# Minibinder variants against a YdhG-like domain-containing protein

The site on this YdhG-like domain-containing protein mixes tyrosine rings and prolines with hydroxyl groups, exposed loop backbone and basic side chains. The chemical problem is to cover its nonpolar parts while compensating the polar groups that lose contact with water. All structures and outcomes here come from computation, with no binding experiment behind them.

Target sequence: MKTTSRPKSIEAYIARAPREVRGKLKELRAAIRKTAPKALEKISYGMPYYGYKGRLAYFAYAKAHIGLYVPPPVIAEHKKELKDYGTSTATVRFPLDKKLPIALIKKLIRARMKKNEAKTKKL

Starting binder sequence: SKKKIISLPELIVLLEYYVEKKGYKIPDSIMEKAVALLREEFEKMRKEEGKPPPIEDVFRELIEKSEPEVANAFRIFLKLLKYLPNVEVVVN

Predicted starting complex, target first:
């Protein structure tokens, strides 16, 4: 039986990734899990997803980078700290030929967590 | 104003954000089906045309060929594009 192209777990997603990317995917996963230990972790839209009182983050590998996707406006609010990375409205791109900025990644995740917490308290 | 290039994953995240922000009610299962079809059709049209298709064309194609609830999701996505002006969607 042939497997589908859609992974059913983050473990399967990482295992299907090119060998050279797997270490960084594991590092990113670990950074998110440490920062948000109570977040729901699953595959959503074909990619690793984290929920914590709302949407927290997605990530996916690409040919030359790993994309971290965070709902607006977190990326824009950190534009100065992200000046050395490619960014757009809800994306930061981490080149595969450089080390992951783990402390900065944790900061982005923590920022989205605080916004989700604040939104939930108003409800 | 200049076109802003975004990846398909970023488009998906922004569409989900605006669906919620604007109060649309799309069941999670329908969102997952719609996104899966979007990924497939975008890649199909990209290969056929040799370049990334306009995202509006992908949505309109999927409105035509999808079951009613999924087609409705794509009609909502078309409306939400006004909050994403001047974007061009590419494969990463």
């Amino acid at each position: 039986m042939k497997t589908t192209s859609r992974p059913k777990s983050i473990e399967a997603y990482i295992a299907r990734a090119p060998r050279e990317v797997r270490g960084k995917l594991k590092e990113l996963r670990a950074a998110i899990r440490k920062t948000a230990p109570k977040a729901l972790e699953k595959i959503s839209y074909g990619m690793p997803y984290y929920g914590y009182k709302g949407r927290l983050a997605y990530f996916a590998y690409a040919k030359a980078h790993i994309g971290l996707y965070v709902p607006p406006p977190v990326i824009a609010e950190h534009k100065k700290e992200l000046k050395d990375y490619g960014t757009s409205t809800a994306t930061v791109r981490f080149p595969l030929d450089k080390k992951l900025p783990i402390a900065l990644i944790k900061k982005l995740i923590r920022a989205r967590m605080k916004k989700n917490e604040a939104k939930t308290k108003k409800l | 104003s200049k076109k802003k290039i975004i990846s398909l994953p970023e488009l998906i995240v922004l569409l989900e954000y605006y669906v919620e922000k604007k109060g649309y009610k799309i069941p999670d299962s329908i969102m997952e089906k719609a996104v899966a079809l979007l990924r497939e059709e975008f890649e199909k049209m990209r290969k056929e045309e040799g370049k990334p298709p306009p995202i509006e064309d992908v949505f309109r194609e999927l409105i035509e060929k999808s079951e009613p609830e999924v087609a409705n999701a794509f009609r909502i996505f078309l409306k939400l594009l006004k909050y994403l002006p001047n974007v061009e969607v590419v494969v990463n």

The 92-residue binder meets the target mainly through helices 1 and 2. Every substitution is in the binder, and each trial is built on and compared with the reference, meaning the best design so far.

## Trial 1

Asparagine in place of Pro9, methionine in place of Arg39 and valine in place of Ala73 give a better predicted binder, which becomes the reference. In helix 1, Asn9 lies against target Met47 and Tyr69 as proline did. Met39, in helix 2, gives up a hydrogen bond to the backbone of target Tyr45, and position 73 in helix 4 makes no lasting target contact. These contacts do not explain the gain.

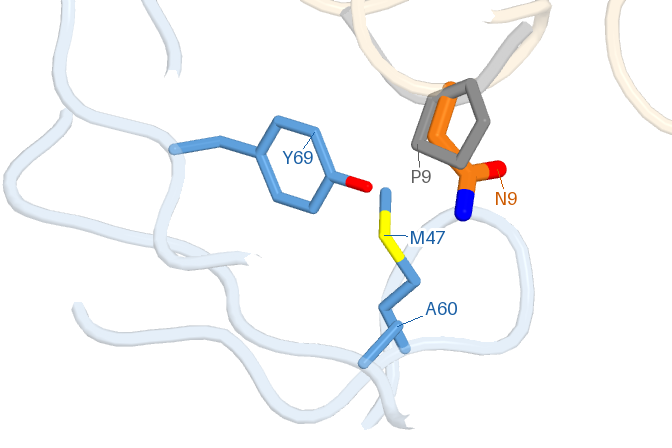
Asparagine (new side chain, orange) in place of Pro9 (old side chain, gray), with target Met47, Ala60 and Tyr69 in blue. In every panel, a dashed line is a polar contact in that particular model; the text counts only contacts that most of the models share.

## Trial 2

Histidine in place of Lys4, tyrosine in place of Glu10 and glycine in place of Met39 cause a large predicted loss. The variant cannot be placed reliably on the target. In the reference, Lys4 in strand 1 hydrogen-bonds to target Thr89, while Glu10 in helix 1 bonds to target Ser88, Thr91 and the backbone between them. A bulky tyrosine probably cannot reproduce that network, though the other substitutions may contribute.

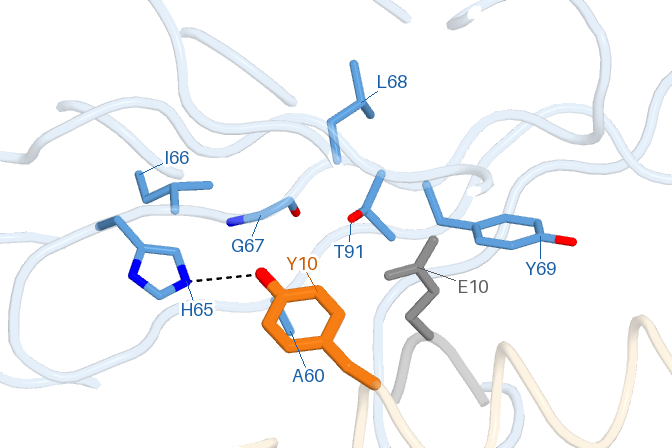
Tyrosine in place of Glu10, with target residues including His65, Tyr69 and Thr91.

## Trial 3

With aspartate in place of Glu10 and arginine in place of Glu16, the design is a far poorer predicted binder. No dependable complex emerges. Aspartate may be too short to reach the target loop around Ser88. Arginine removes a helix 1 carboxylate that hydrogen-bonds to target Tyr45 and Tyr58 and pairs with target Arg55, plausibly turning attraction into repulsion.

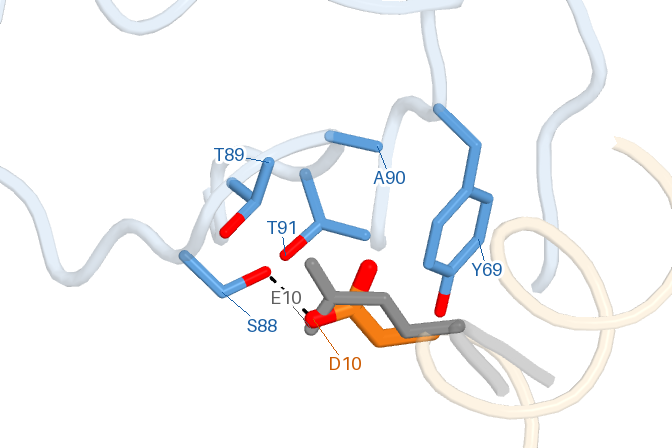
Aspartate in place of Glu10, with target Tyr69 and Ser88 through Thr91.

## Trial 4

Phenylalanine in place of Ile12 and aspartate in place of Val13 bring a large predicted loss, and the binder's placement becomes uncertain. In the reference's helix 1, Ile12 rests on target Tyr45 and Val13 on target Tyr58 and Tyr69. Burying a charge against those rings is probably costly, and phenylalanine may add crowding.

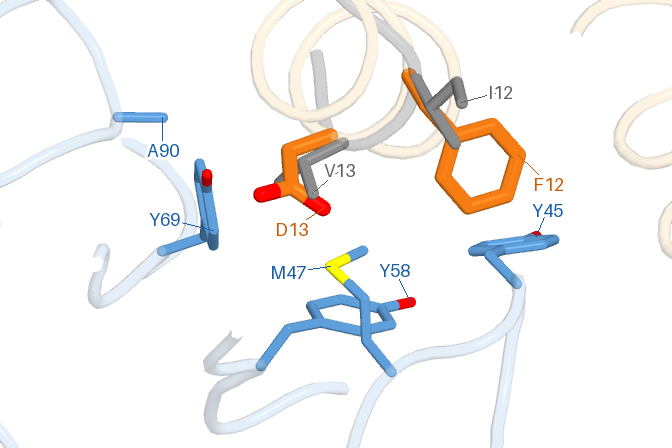
Aspartate in place of Val13 and phenylalanine in place of Ile12, overlaid on the earlier design's pose near target Tyr45, Tyr58 and Tyr69.

## Trial 5

Isoleucine in place of Val13 and phenylalanine in place of Tyr17 leave predicted binding about the same, so the reference stays. Ile13 still meets target Tyr58 and Tyr69, and Phe17, a helical turn along, still covers target Pro72. The extra carbon and missing hydroxyl appear tolerated, as does the loss of the bond from Lys4 to target Thr89.

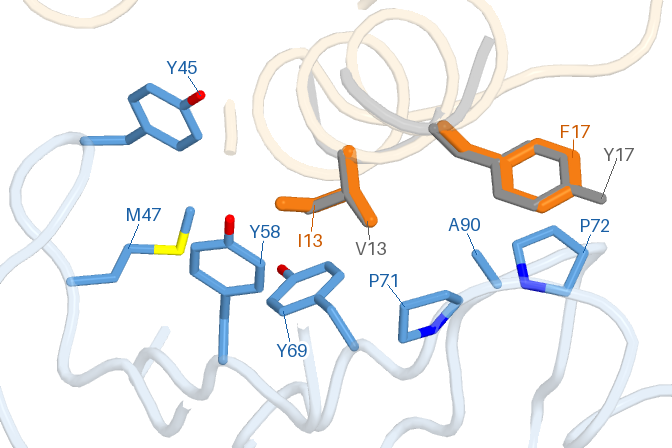
Isoleucine in place of Val13 and phenylalanine in place of Tyr17, near target Tyr58, Tyr69 and Pro72.

## Trial 6

Glutamine in place of Glu20 and phenylalanine in place of Glu32 make a much poorer predicted binder. Position 20 in helix 1 exchanges a salt bridge with target Lys119 for simple contact with target Arg55. In helix 2, Phe32 still touches target Tyr45 but cannot hydrogen-bond to its backbone or to target Ser44. The loss of either set of polar interactions could account for the result.

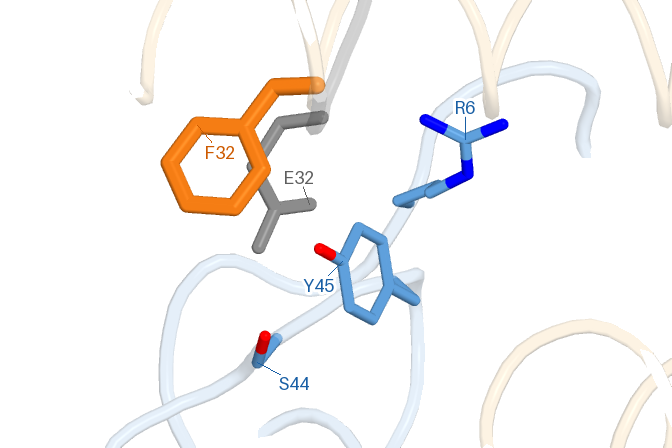
Phenylalanine in place of Glu32, with target Arg6, Ser44 and Tyr45.

## Trial 7

For aspartate in place of Glu20 and isoleucine in place of Val35, the result is a predicted loss. The shorter acid pairs with target Arg55 instead of target Lys119, while Ile35 in helix 2 stays against target Tyr45. Both kinds of interaction survive, so the cause is unclear.

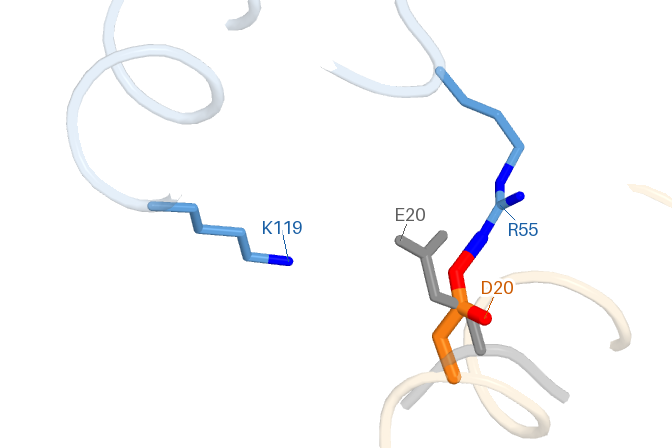
Aspartate in place of Glu20, with target Arg55 and Lys119.

## Trial 8

Lysine in place of Glu16, serine in place of Val35 and glycine in place of Ala36 produce a large predicted loss. Lys16 forfeits the hydrogen bonds to target Tyr45 and Tyr58 and sets a positive charge beside target Arg55, a likely penalty. Ser35 offers target Tyr45 less nonpolar surface. Gly36 only grazes target Arg6, as alanine did, but may loosen helix 2.

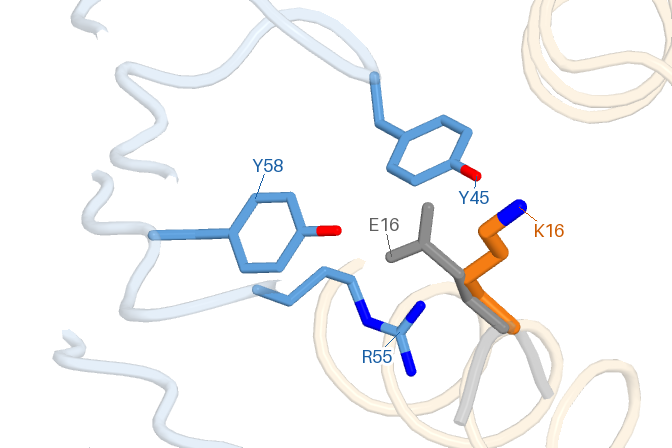
Lysine in place of Glu16, with target Tyr45, Arg55 and Tyr58.

## Trial 9

The variant with histidine in place of Lys4 and phenylalanine in place of Val13 is a far poorer predicted binder, with no trustworthy bound arrangement. The bond from Lys4 to target Thr89 seems dispensable in trial 5, so suspicion falls on the phenyl ring, which may not fit against target Tyr58 and Tyr69.

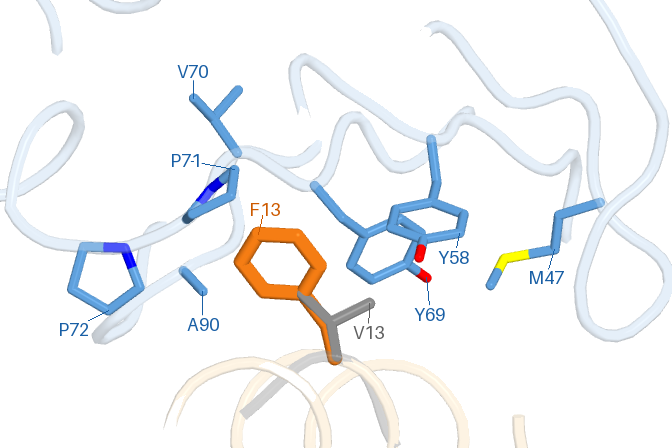
Phenylalanine in place of Val13, overlaid on the earlier design's pose near target Met47, Tyr58 and Tyr69.

## Trial 10

Leucine in place of Glu16, aspartate in place of Glu20 and leucine in place of Ala36 yield a poorer predicted binder. Leu16 remains against target Tyr45 and Arg55 but forms neither hydrogen bonds nor a salt bridge, and binder Glu32 loses its bond to the target Tyr45 backbone. Asp20 pairs with target Arg55 and Leu36 reaches target Arg6, apparently without making up the difference.

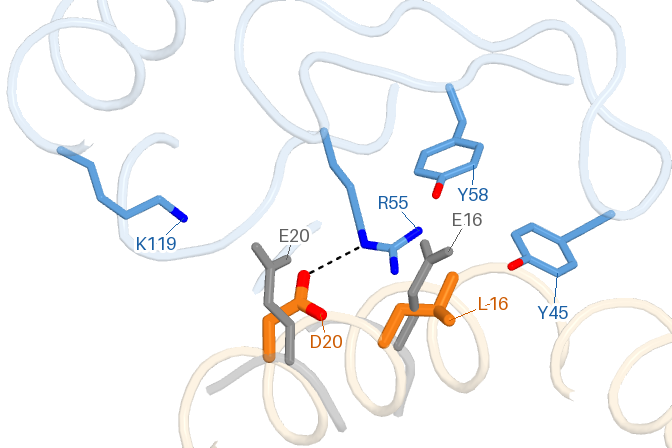
Leucine in place of Glu16 and aspartate in place of Glu20, with target Tyr45, Arg55, Tyr58 and Lys119.

## Trial 11

Alanine in place of Val13 and tryptophan in place of Ala36 lead to a large predicted loss. Ala13 touches target Tyr69 but no longer reaches target Tyr58, and binder Glu10 loses its bond to target Ser88 while gaining a salt bridge with target Arg93. Trp36 spreads over target Arg6, Tyr45 and Gly46. An underfilled space at position 13 may outweigh that added contact.

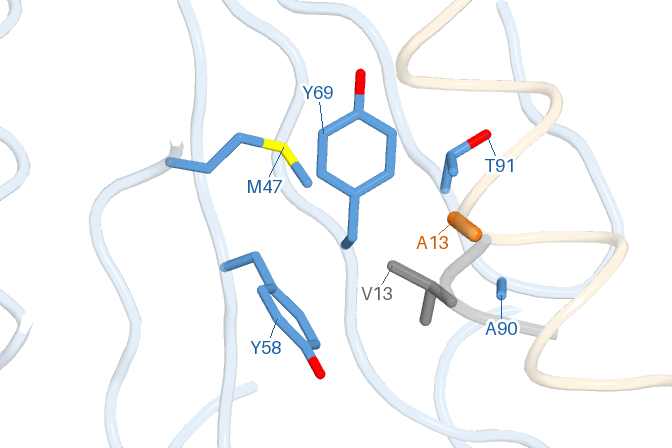
Alanine in place of Val13, near target Met47, Tyr58 and Tyr69.

## Trial 12

With tryptophan in place of Val13 and phenylalanine in place of Asn92, the predicted loss is large. Trp13 touches a broad patch including target Met47, Tyr58, Ala60 and Tyr69, and the terminal Phe92 meets target His65. However, the binder shifts, and its Asn9 and Glu10 come away from target Tyr69. The indole seems to gain its contacts by displacing helix 1.

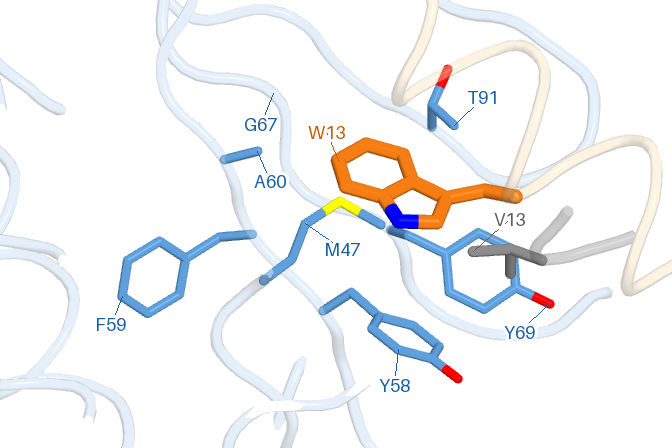
Tryptophan in place of Val13, near target Met47, Tyr58, Ala60 and Tyr69.

## Trial 13

Leucine in place of Lys4 and arginine in place of Glu32 give a poorer predicted binder. Leu4 lets go of target Thr89. Arg32 keeps a hydrogen bond to target Ser44 but sits near the like charge of target Lys42, and both it and binder Met31 lose contact with target Tyr45. Repulsion and a looser hold on that tyrosine are plausible causes.

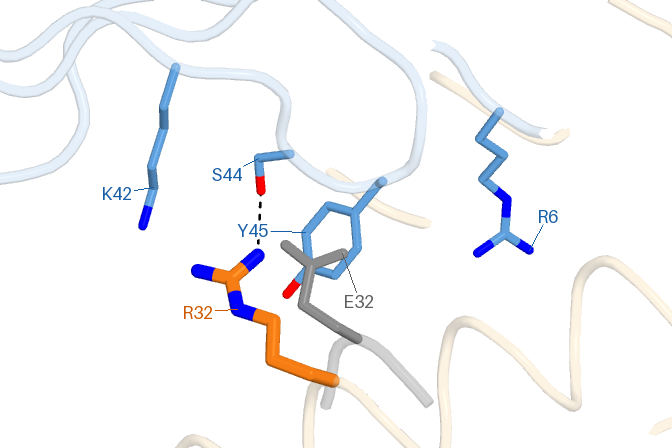
Arginine in place of Glu32, with target Arg6, Lys42, Ser44 and Tyr45.

## Trial 14

Aspartate in place of Glu16 and arginine in place of Met39 bring a predicted gain, and both enter the reference. Asp16 keeps the bonds to target Tyr45, Tyr58 and Arg55 with a shorter, less flexible side chain. Arg39 restores the hydrogen bond to the target Tyr45 backbone, despite lying near target Arg6.

Elsewhere, binder Asn9 gains a hydrogen bond to target Tyr69, binder Glu10 gains one to the target Thr91 backbone, and binder Glu20 settles against target Arg55. This suggests a closer fit along helix 1, though neither substitution can be credited alone.

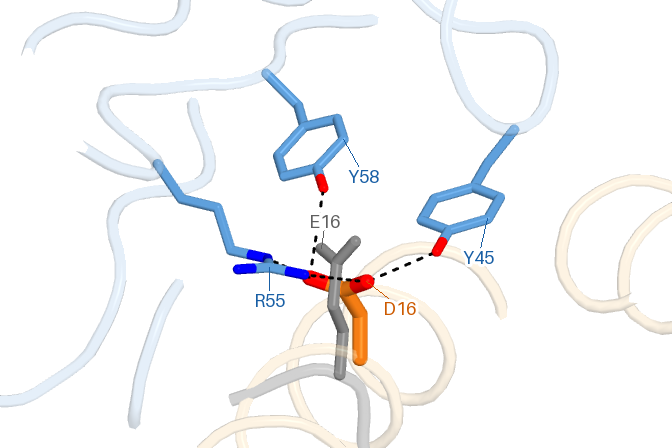
Aspartate in place of Glu16, with target Tyr45, Arg55 and Tyr58.

## Trial 15

Threonine in place of Asp16 and leucine in place of Arg39 result in a predicted loss. Thr16 merely leans on target Tyr45, without the acid's hydrogen bonds or salt bridge, and the Leu39 side chain cannot bond to that tyrosine's backbone. As in trial 10, nonpolar contact seems an inadequate replacement for the carboxylate.

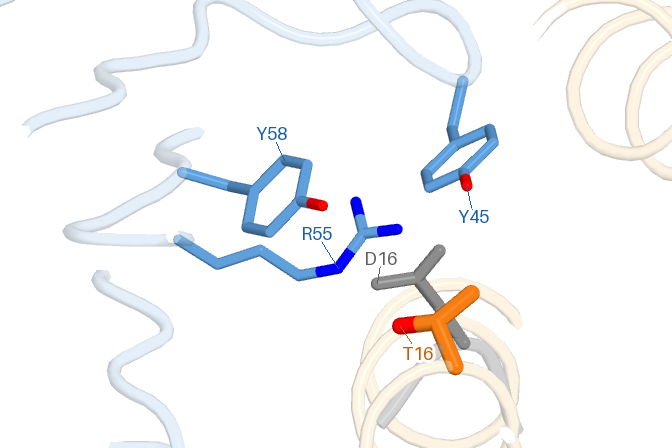
Threonine in place of Asp16, with target Tyr45, Arg55 and Tyr58.

## Trial 16

With phenylalanine in place of Tyr18 and glutamate in place of Ala36, predicted binding is essentially unchanged, and neither is carried forward. Position 18 in helix 1 has no persistent target contact before or after, and position 36 loses only a glancing one with target Arg6. Both appear peripheral.

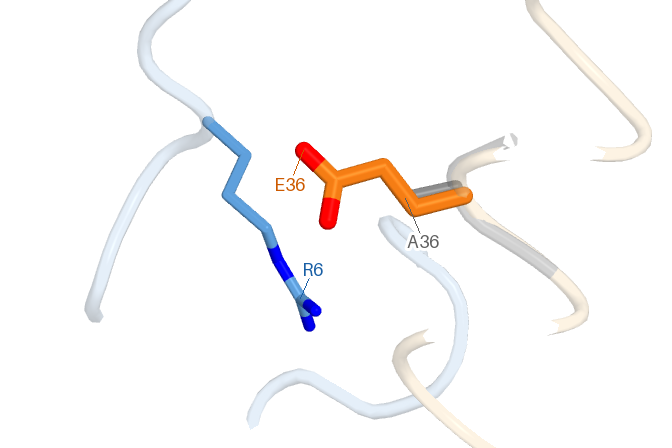
Glutamate in place of Ala36, with target Arg6.

## Trial 17

Leucine in place of Asn9, tyrosine in place of Val35 and methionine in place of Arg39 make a much poorer predicted binder. Leu9 stays against target Met47 and Tyr69 but loses the hydrogen bond to the latter, and binder Glu10 loses its bond to the target Thr91 backbone. Met39 disengages while Tyr35 bonds to the target Tyr45 backbone instead. The lost bonds, or the added bulk at position 35, may be responsible.

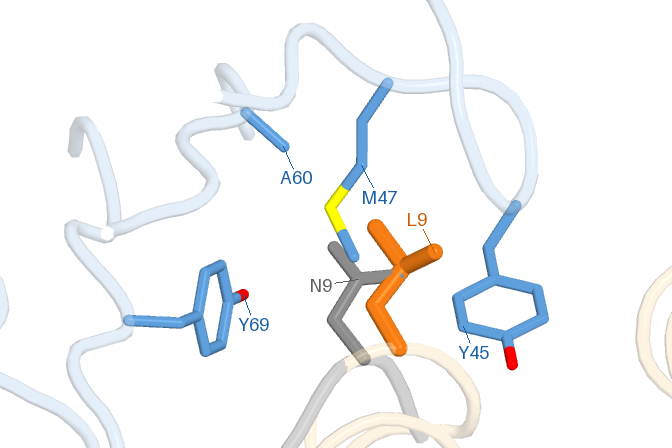
Leucine in place of Asn9, with target Tyr45, Met47, Ala60 and Tyr69.

## What the target wants from a binder

The best design is that of trial 14, a far better predicted binder than the start. It carries Asn9, Asp16 and Val73, with the original Arg39 restored.

Final binder sequence: SKKKIISLNELIVLLDYYVEKKGYKIPDSIMEKAVALLREEFEKMRKEEGKPPPIEDVFRELIEKSEPEVANVFRIFLKLLKYLPNVEVVVN

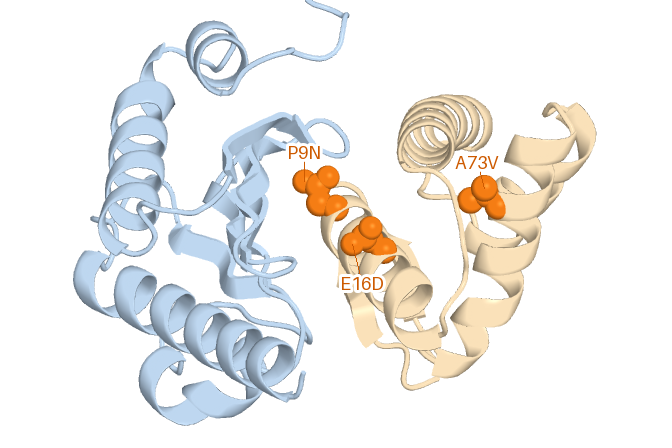
The final complex, with the target pale blue, the binder pale orange and side chains that differ from the start as orange spheres.

Because every trial combines substitutions, preferences at single positions are inferences. On helix 1, the predictions favor a compact branched residue at position 13, valine or isoleucine, against target Tyr58 and Tyr69. Acids flank it: glutamate at 10 for target Ser88 through Thr91, and aspartate or glutamate at 16 for target Tyr45, Tyr58 and Arg55. The binder's Asn9 and Glu20 add polar contacts, while its Ile12, Leu14 and an aromatic ring at 17 supply nonpolar surface. On helix 2, the favored arrangement surrounds target Tyr45, with binder Met31 and Val35 against it and binder Glu32 and Arg39 bonding to its backbone.

The predictions disfavor variants with a charged, aromatic or undersized residue at 13, a neutral or especially a basic residue at 16, or any of the tested replacements for binder Glu10, Glu20, Glu32 and Val35. Overall, they favor a close fit with intact hydrogen bonds over extra contact from bulky side chains.